# Fitting a minibinder to Peptidase M22 glycoprotease

A methionine on one of the target's helices offers a long, flexible, oily side chain to an approaching binder. It belongs to a mostly helical site that mixes hydrophobic and charged residues. The target is Peptidase M22 glycoprotease from Eubacteriales, and the binder is an 81-residue minibinder.

Target sequence: MKLLALDTSSMTATVALLDEDKVIGEYTLNHRKSHSEKLMPMIEEIVRSCELTPKDIDVFAVSLGPGSFTGLRIGIATIRAMAQALDKPVVGVPTLEALAFNLFQSTGFVCPIIDAQRDLVYTGVFQWVKGQMVEVVPQQVLHIDELMDRLQKETEAVYFVGDAIDKFSLILKERLGAQFQVPPKKFLIPSAASVGEIAKIKFEKGLVGDIAPIYMRKSAAEVQYDEKMKGRA

Starting binder: MKRIRKRLKKIFRRKIREYFRRNGGSFSKSSRKLKRVFRAYFDGGTSGDSLRKELKEIFPNDDDVFYFLGLFRFLKWLAKS

In silico complex, binder last:
Amino acid sequence: MKLLALDTSSMTATVALLDEDKVIGEYTLNHRKSHSEKLMPMIEEIVRSCELTPKDIDVFAVSLGPGSFTGLRIGIATIRAMAQALDKPVVGVPTLEALAFNLFQSTGFVCPIIDAQRDLVYTGVFQWVKGQMVEVVPQQVLHIDELMDRLQKETEAVYFVGDAIDKFSLILKERLGAQFQVPPKKFLIPSAASVGEIAKIKFEKGLVGDIAPIYMRKSAAEVQYDEKMKGRA
Amino acid sequence: MKRIRKRLKKIFRRKIREYFRRNGGSFSKSSRKLKRVFRAYFDGGTSGDSLRKELKEIFPNDDDVFYFLGLFRFLKWLAKS
Repeated sequence: MKLLALDTSSMTATVALLDEDKVIGEYTLNHRKSHSEKLMPMIEEIVRSCELTPKDIDVFAVSLGPGSFTGLRIGIATIRAMAQALDKPVVGVPTLEALAFNLFQSTGFVCPIIDAQRDLVYTGVFQWVKGQMVEVVPQQVLHIDELMDRLQKETEAVYFVGDAIDKFSLILKERLGAQFQVPPKKFLIPSAASVGEIAKIKFEKGLVGDIAPIYMRKSAAEVQYDEKMKGRA
Repeated sequence: MKRIRKRLKKIFRRKIREYFRRNGGSFSKSSRKLKRVFRAYFDGGTSGDSLRKELKEIFPNDDDVFYFLGLFRFLKWLAKS
């Protein structure tokens, strides 16, 4: 089985090709200029470098967000187009799960944080238990202080990943002290290999189908509308 | 080679129909224009930059542009593979 995975949820563009045994190849560009428009050339390069053709791909996988609005739409559209042209299955992977997966077998907690504007983050809290990643705090939007309040209840170290670490570094250090840990920068960026590994697990469980971007935060208007409709049901 | 290209054009026509069925819009005008854009690109007459520009002229919604940009580039790659 050959699986093609990609992530364009940030300024990073990353593609990976996996089989049942290994990551065959991974191609990541983390540059200030957007690389989402170069996505297809990156996919062609990795498939060609692995001495494969597009028809050799059995499963397509893509990060669903949250993250860059335009980047996500390009990545999802590209995966959808390829999978539909070949009549192959697609697996969607939440970006927070893929970021957390970068730190396999870490001790303590893994906490991905993606900038959600103002003092908000897209986040979740994960832990590795007997080789499986477990979600301890559900994926959601939290104010940074709310996340700190929740994490301060724990005594174990918390390893942060994602693009919001620098923005909140002073708060993280002040509130968490010794709990606050950051892995080497290599682990802080999206990895299509992590997307692919999670997608293999989801595919084995039959979790395939339609994909759409994850937008975790509702606008004030959407919240107010939903409350009205809930009352009328 | 000729059989592969014929199959790819068949996939393209099917995806155009499915797309407009789901998303609405002017079927006759948009479909005809999109088919011309595809042929020009697939047969080697236009660049990738020109393709994006032409798709933006057809579709006001960027999601449509991204989908067909991806589809057309991929079908051209398949023809070479």

None of these binders was made or assayed, so all structures and binding effects are predictions. Each trial makes one or more swaps in the parent, the best binder so far, and is compared with it.

## Helix 4 and the hydrophobic patch

Q: Trial 1 is R14→Y + Y67→S + F74→Y + S81→A. Binder R14 pairs with target D87, and Y67 contacts target R80, A81 and Q84. F74 lies against target P54, M82, A85 and L86, and S81 against target T53 and P54. What happens?

A: Computed binding goes down, and the parent stays. The pose shifts, and Y74 and binder A81 gain hydrogen bonds, but Y14 and S67 hold no steady contact. Those losses may outweigh the gains.

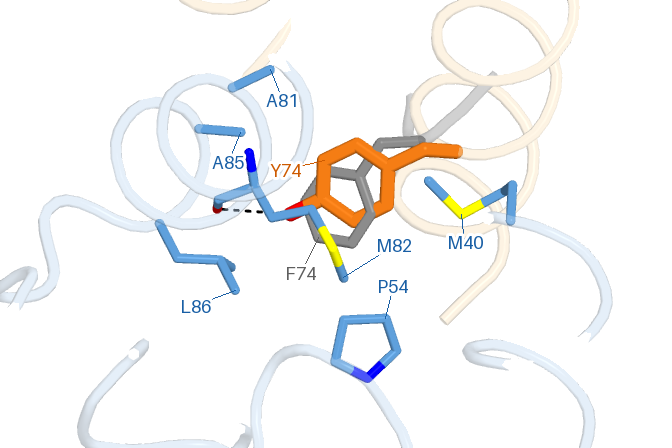
F74→Y near target P54, M82 and L86, with the old side chain gray, the new one orange and target residues blue. The close-ups each come from a single predicted structure, whose polar contacts are dashed; the text goes by what most predictions agree on, which may be fewer bonds.

Q: Binder N61 only grazes target R73, while W77 covers target M40, I43, E44, V47 and P54. How does trial 2, N61→F + W77→F, fare?

A: Predicted binding is about the same, so neither swap is kept. F61 finds no lasting partner. F77 still reaches target E44, V47 and P54, suggesting that a smaller ring can serve.

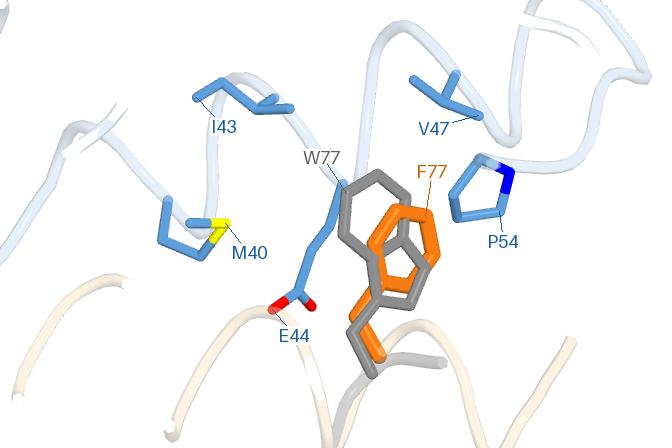
W77→F beside target M40, I43, E44, V47 and P54.

Q: Trial 3 makes F66→L + R73→T + F74→I + S81→G. Binder F66 rests on target T70, R73 and I74, and binder R73 on target M40. F74 occupies the patch around target M82, and S81 meets target T53 and P54. What follows?

A: The set is predicted to weaken binding greatly and is dropped. Binder L66 keeps only target I74, and binder I74 only target M82. T73 still meets target M40, while G81 makes little contact. Shrinking all these side chains probably leaves too much surface uncovered.

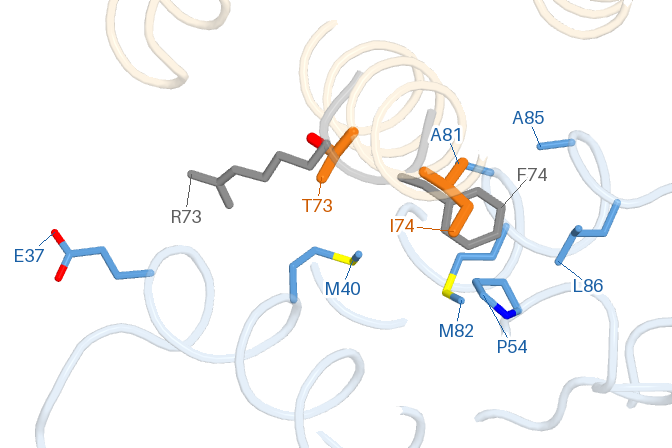
F74→I + R73→T with target M40, P54, M82 and L86.

Q: Binder G70, in helix 4, hardly reaches target M40 and A81. What does G70→A do in trial 4?

A: Computed binding goes up, and A70 joins the parent. Its methyl group sits against target T78, although F66 loses target T70. Alanine likely fills a small gap, and it also favors a helix more than glycine does.

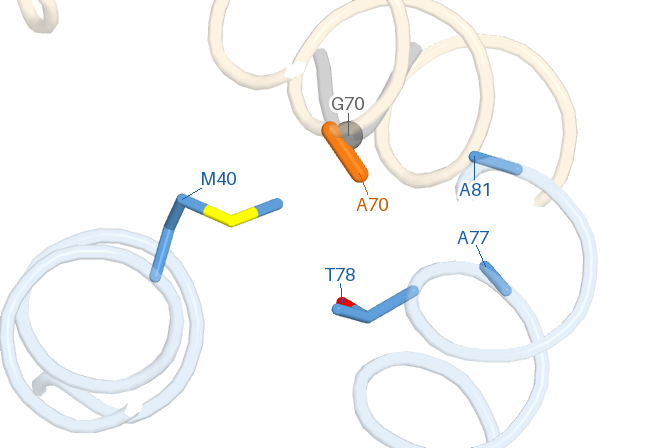
G70→A among target M40, A77, T78 and A81.

## Helix 1 and the far end of helix 4

Q: Trial 5 combines R7→E + K10→A + S28→P + W77→I. Binder R7 contacts target A85 and D87, K10 and S28 have no regular partners, and W77 spans the surface from target M40 to P54. Does binding move?

A: The prediction hardly changes, and the parent stands. E7 forms a salt bridge with target K55, as does binder K80 with target E44. I77 touches just target M40 and E44. Gains and losses may cancel.

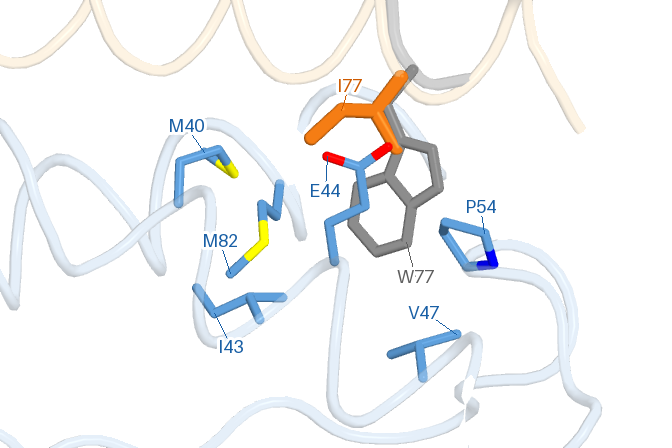
W77→I near target M40, E44, V47 and P54.

Q: Trial 6 is I11→L + R73→M + L78→M + K80→R. Binder I11 brushes target Q84 and A85, and binder R73 lies on target M40 and P41. L78 meets target P54, K55 and L86, while K80 has no steady contact. What is the result?

A: Together they are predicted to strengthen binding, and all carry forward. L11 rests on target A85, M73 adds target E37, and M78 keeps target P54 and L86. Binder R80 forms a salt bridge with target E44. Closer packing and the charge pair are plausible causes, but no swap is isolated.

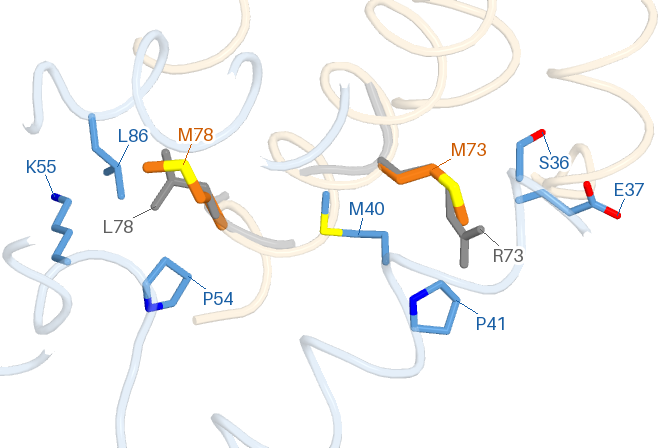
R73→M + L78→M with target E37, M40, P41, P54 and L86.

## The central face and its flanks

Q: In trial 7 the swaps are R52→M + F66→L + L69→F + L71→Y. Binder R52 pairs with target E37, and F66 touches target S36, R73 and I74. L69 meets target S36 and E37, and L71 skims target A81 and A85. How does it compare?

A: Computed binding stays roughly level, and nothing is adopted. M52 loses the salt bridge and L66 loses target S36, while F69 keeps the same partners. Y71 settles onto target A81 and A85, perhaps compensating.

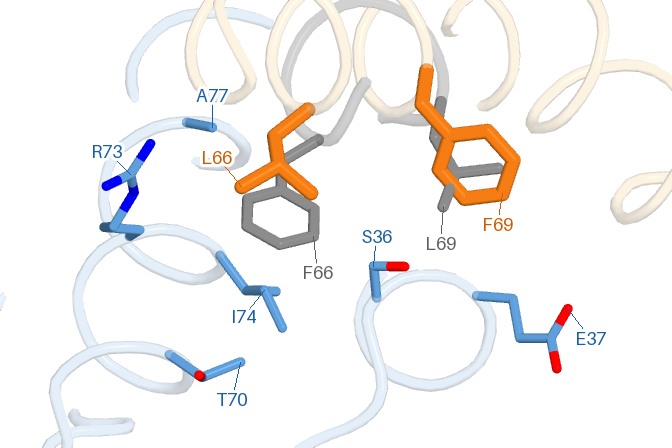
F66→L + L69→F near target S36, E37, R73 and I74.

Q: Binder D63 forms a salt bridge with target R73, and F74 nestles among target M40, P54, M82, A85 and L86. What comes of D63→N + F74→Y in trial 8?

A: Little difference is predicted, so the parent remains. N63 hydrogen-bonds to target R73. Y74 keeps the ring's contacts and adds a hydrogen bond to the backbone of target P54. Both swaps appear to preserve the original roles.

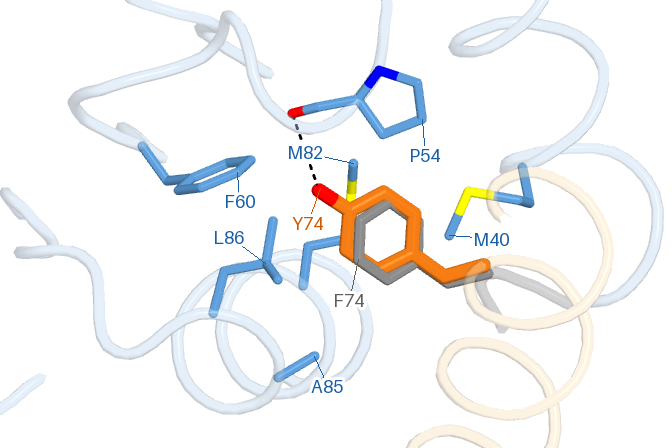
F74→Y among target M40, P54, M82, A85 and L86.

Q: Trial 9 brings K29→E + F66→L + M73→Q + W77→I. Binder K29 has no lasting contact, and F66 meets target S36, R73 and I74. M73 covers target E37, M40 and P41, and W77 reaches from target M40 to P54 and M82. Which way does it go?

A: Computed binding goes down, and the set is discarded. L66 loses target S36, Q73 keeps only target M40, and I77 only target M40 and E44. Binder R52 and L69 also let go of target E37. Thinner contact along this flank may be the cost.

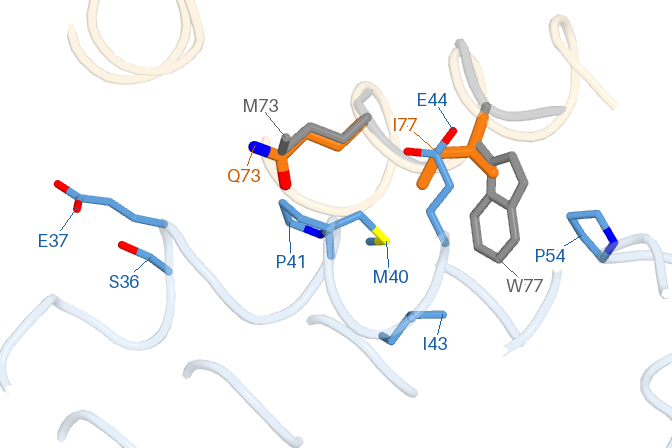
W77→I + M73→Q with target E37, M40, P41 and E44.

Q: Binder F74 sits in the hydrophobic patch, and binder R80 pairs with target E44. What about trial 10, F74→M + R80→H?

A: This pair is predicted to weaken binding and is not kept. M74 misses target P54, and H80 holds no steady contact. The loss of the ring, the salt bridge or both could be responsible.

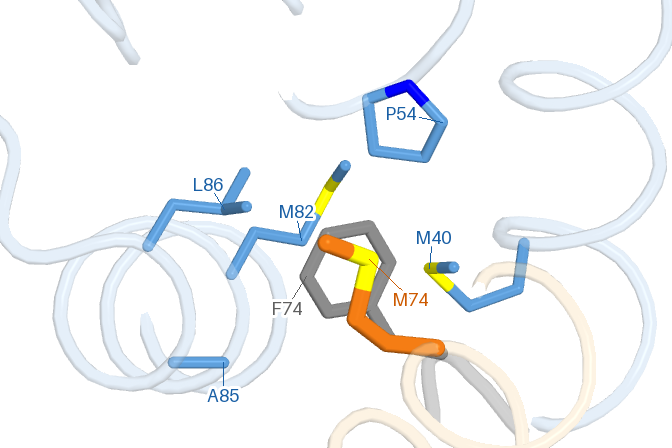
F74→M beside target M40, P54, M82, A85 and L86.

Q: Trial 11 is G48→A + L71→V. Binder G48, in helix 3, lightly touches target E37, as L71 does target A81 and A85. What is the effect?

A: Computed binding goes down, leaving the parent in place. A48 meets target E37, but V71 only grazes target A81. Despite gains at binder I4 and R7, K15 no longer rests on target Q84, nor M78 on target L86. The binder may sit less snugly there.

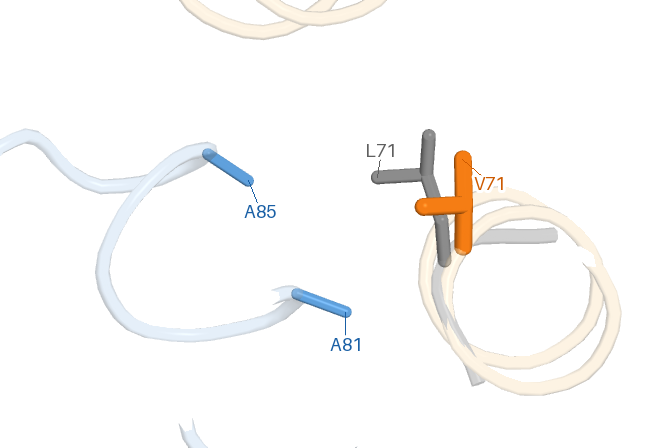
L71→V next to target A81 and A85.

## Around binder position 77

Q: Binder W77 contacts target M40, I43, E44, V47, P54 and M82. What does W77→I do alone, in trial 12?

A: Predicted binding is essentially unchanged, and the parent keeps W77. I77 meets only target M40 and E44, so the tryptophan's broader reach seems to add little.

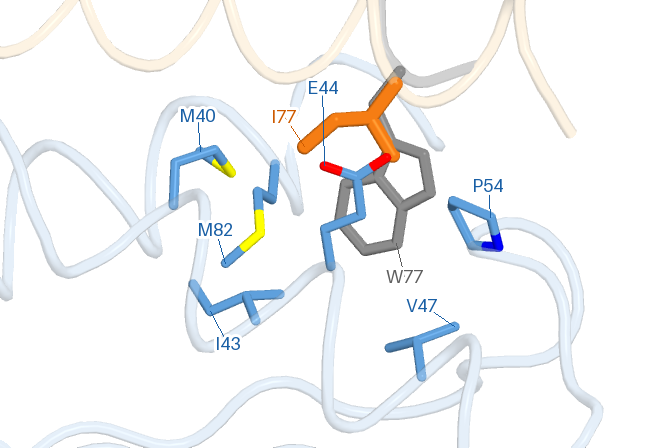
W77→I with target M40, I43, E44, V47, P54 and M82.

Q: Trial 13 makes F72→M + W77→I. Binder F72 has no steady target contact, and W77 has the partners just described. How does the pair do?

A: It is predicted to strengthen binding, and both swaps enter the parent. I77 again meets target M40 and E44, while M72 has no regular partner. Comparison with trial 12 points to F72→M, at least alongside I77, but the contacts do not explain the gain.

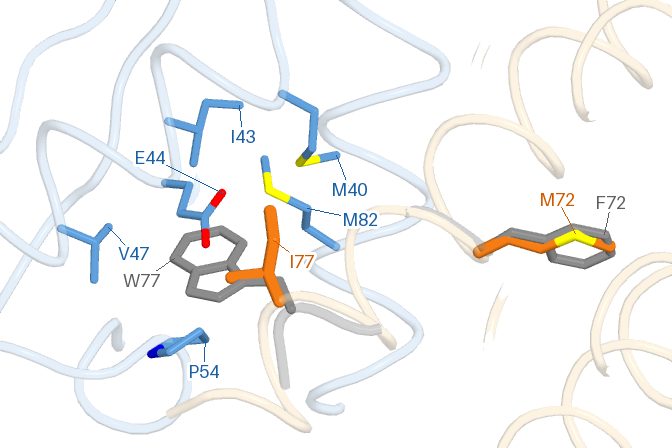
W77→I + F72→M with target M40, E44, V47 and P54.

## The start and middle of helix 4

Q: Binder D62 just reaches target R73, and A70 rests on target T78. What follows from D62→G + A70→L in trial 14?

A: Computed binding goes down sharply, and the parent stays. The variant cannot be placed reliably, so its contacts are unknown. Leucine may overfill the gap that alanine fits, and glycine may loosen the helix.

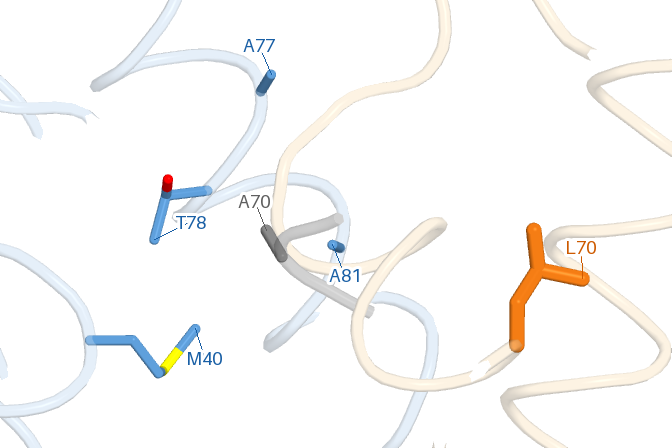
A70→L, overlaid on the parent's pose, near target M40, A77, T78 and A81.

Q: Trial 15 is D63→L + Y67→F + L69→F + F74→D. Binder D63 pairs with target R73, and Y67 lies on target R80 and A81 while hydrogen-bonding to target Q84. L69 skims target S36, and F74 fills the hydrophobic patch. What happens?

A: The swaps are predicted to weaken binding severely, and none is kept. No dependable bound structure emerges. Burying aspartate among oily residues is probably costly, and the groups that made a salt bridge and a hydrogen bond are also gone.

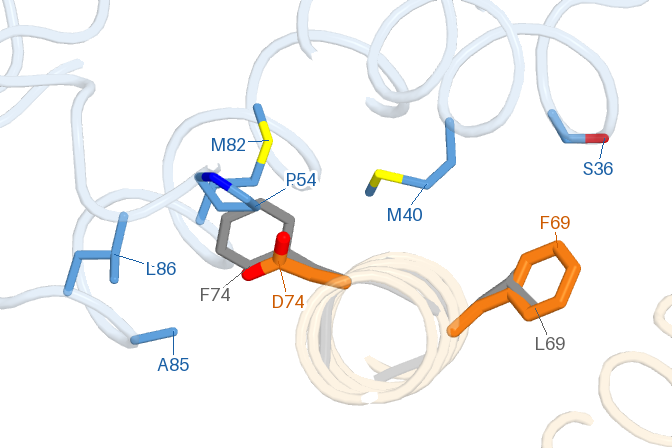
F74→D + L69→F, overlaid on the parent's pose, with target S36, M40, P54, M82 and L86.

Q: Binder F66 lies against target R73 and I74. How does F66→L fare alone, in trial 16?

A: Computed binding goes down, so F66 stays. L66 touches the same residues, while binder R22 loses its hydrogen bond to target Q84. The ring may cover this surface better, in which case the other swaps or the different parent masked its loss in trial 7.

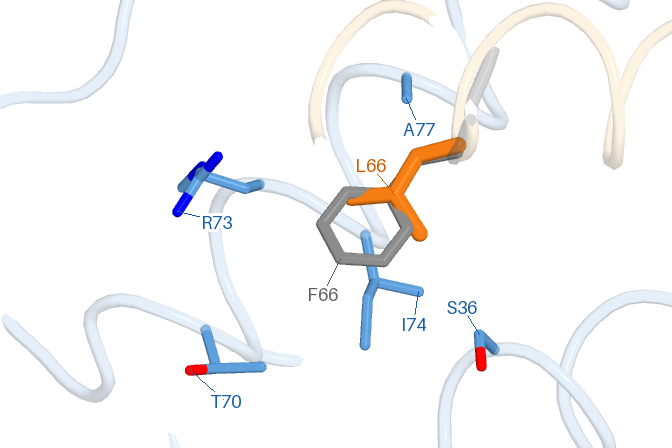
F66→L near target S36, T70, R73, I74 and A77.

## The whole interface

The best design comes from trial 13 and carries I11→L + G70→A + F72→M + R73→M + W77→I + L78→M + K80→R. Its computed binding is far above the starting binder's, and its interface is modelled with confidence.

Final binder: MKRIRKRLKKLFRRKIREYFRRNGGSFSKSSRKLKRVFRAYFDGGTSGDSLRKELKEIFPNDDDVFYFLALMMFLKIMARS

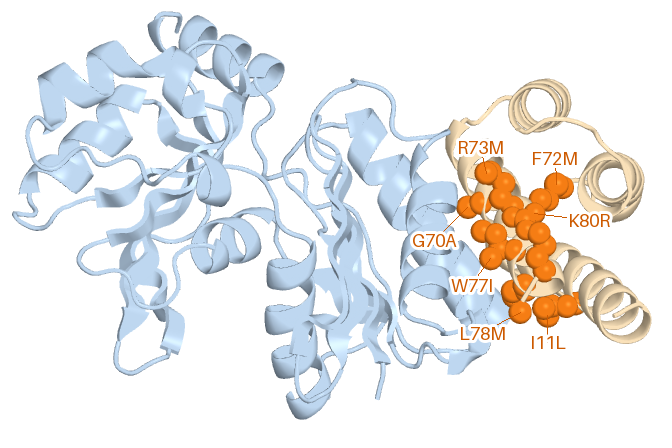
The final complex, with the target pale blue, the binder pale orange and side chains that differ from the start as orange spheres.

The predictions favor an interface carried by binder helix 4. Position 74 suits an aromatic ring against target M40, P54, M82, A85 and L86, with tyrosine apparently tolerated in place of phenylalanine. Position 66 prefers phenylalanine to leucine, and position 70 prefers alanine to glycine. Position 77 is more forgiving, accepting hydrophobic side chains smaller than tryptophan.

Around this core, the favored design has Y67 hydrogen-bonded to target Q84 and methionines at binder positions 72, 73 and 78. Salt bridges join binder D63 to target R73, binder R80 to target E44 and binder R52 to target E37, though their separate worth is untested.

The predictions argue against a small or charged side chain at binder position 74, a bulky one at 70, and trimming several contact residues at once. Each of these cautions rests on swaps made in combination.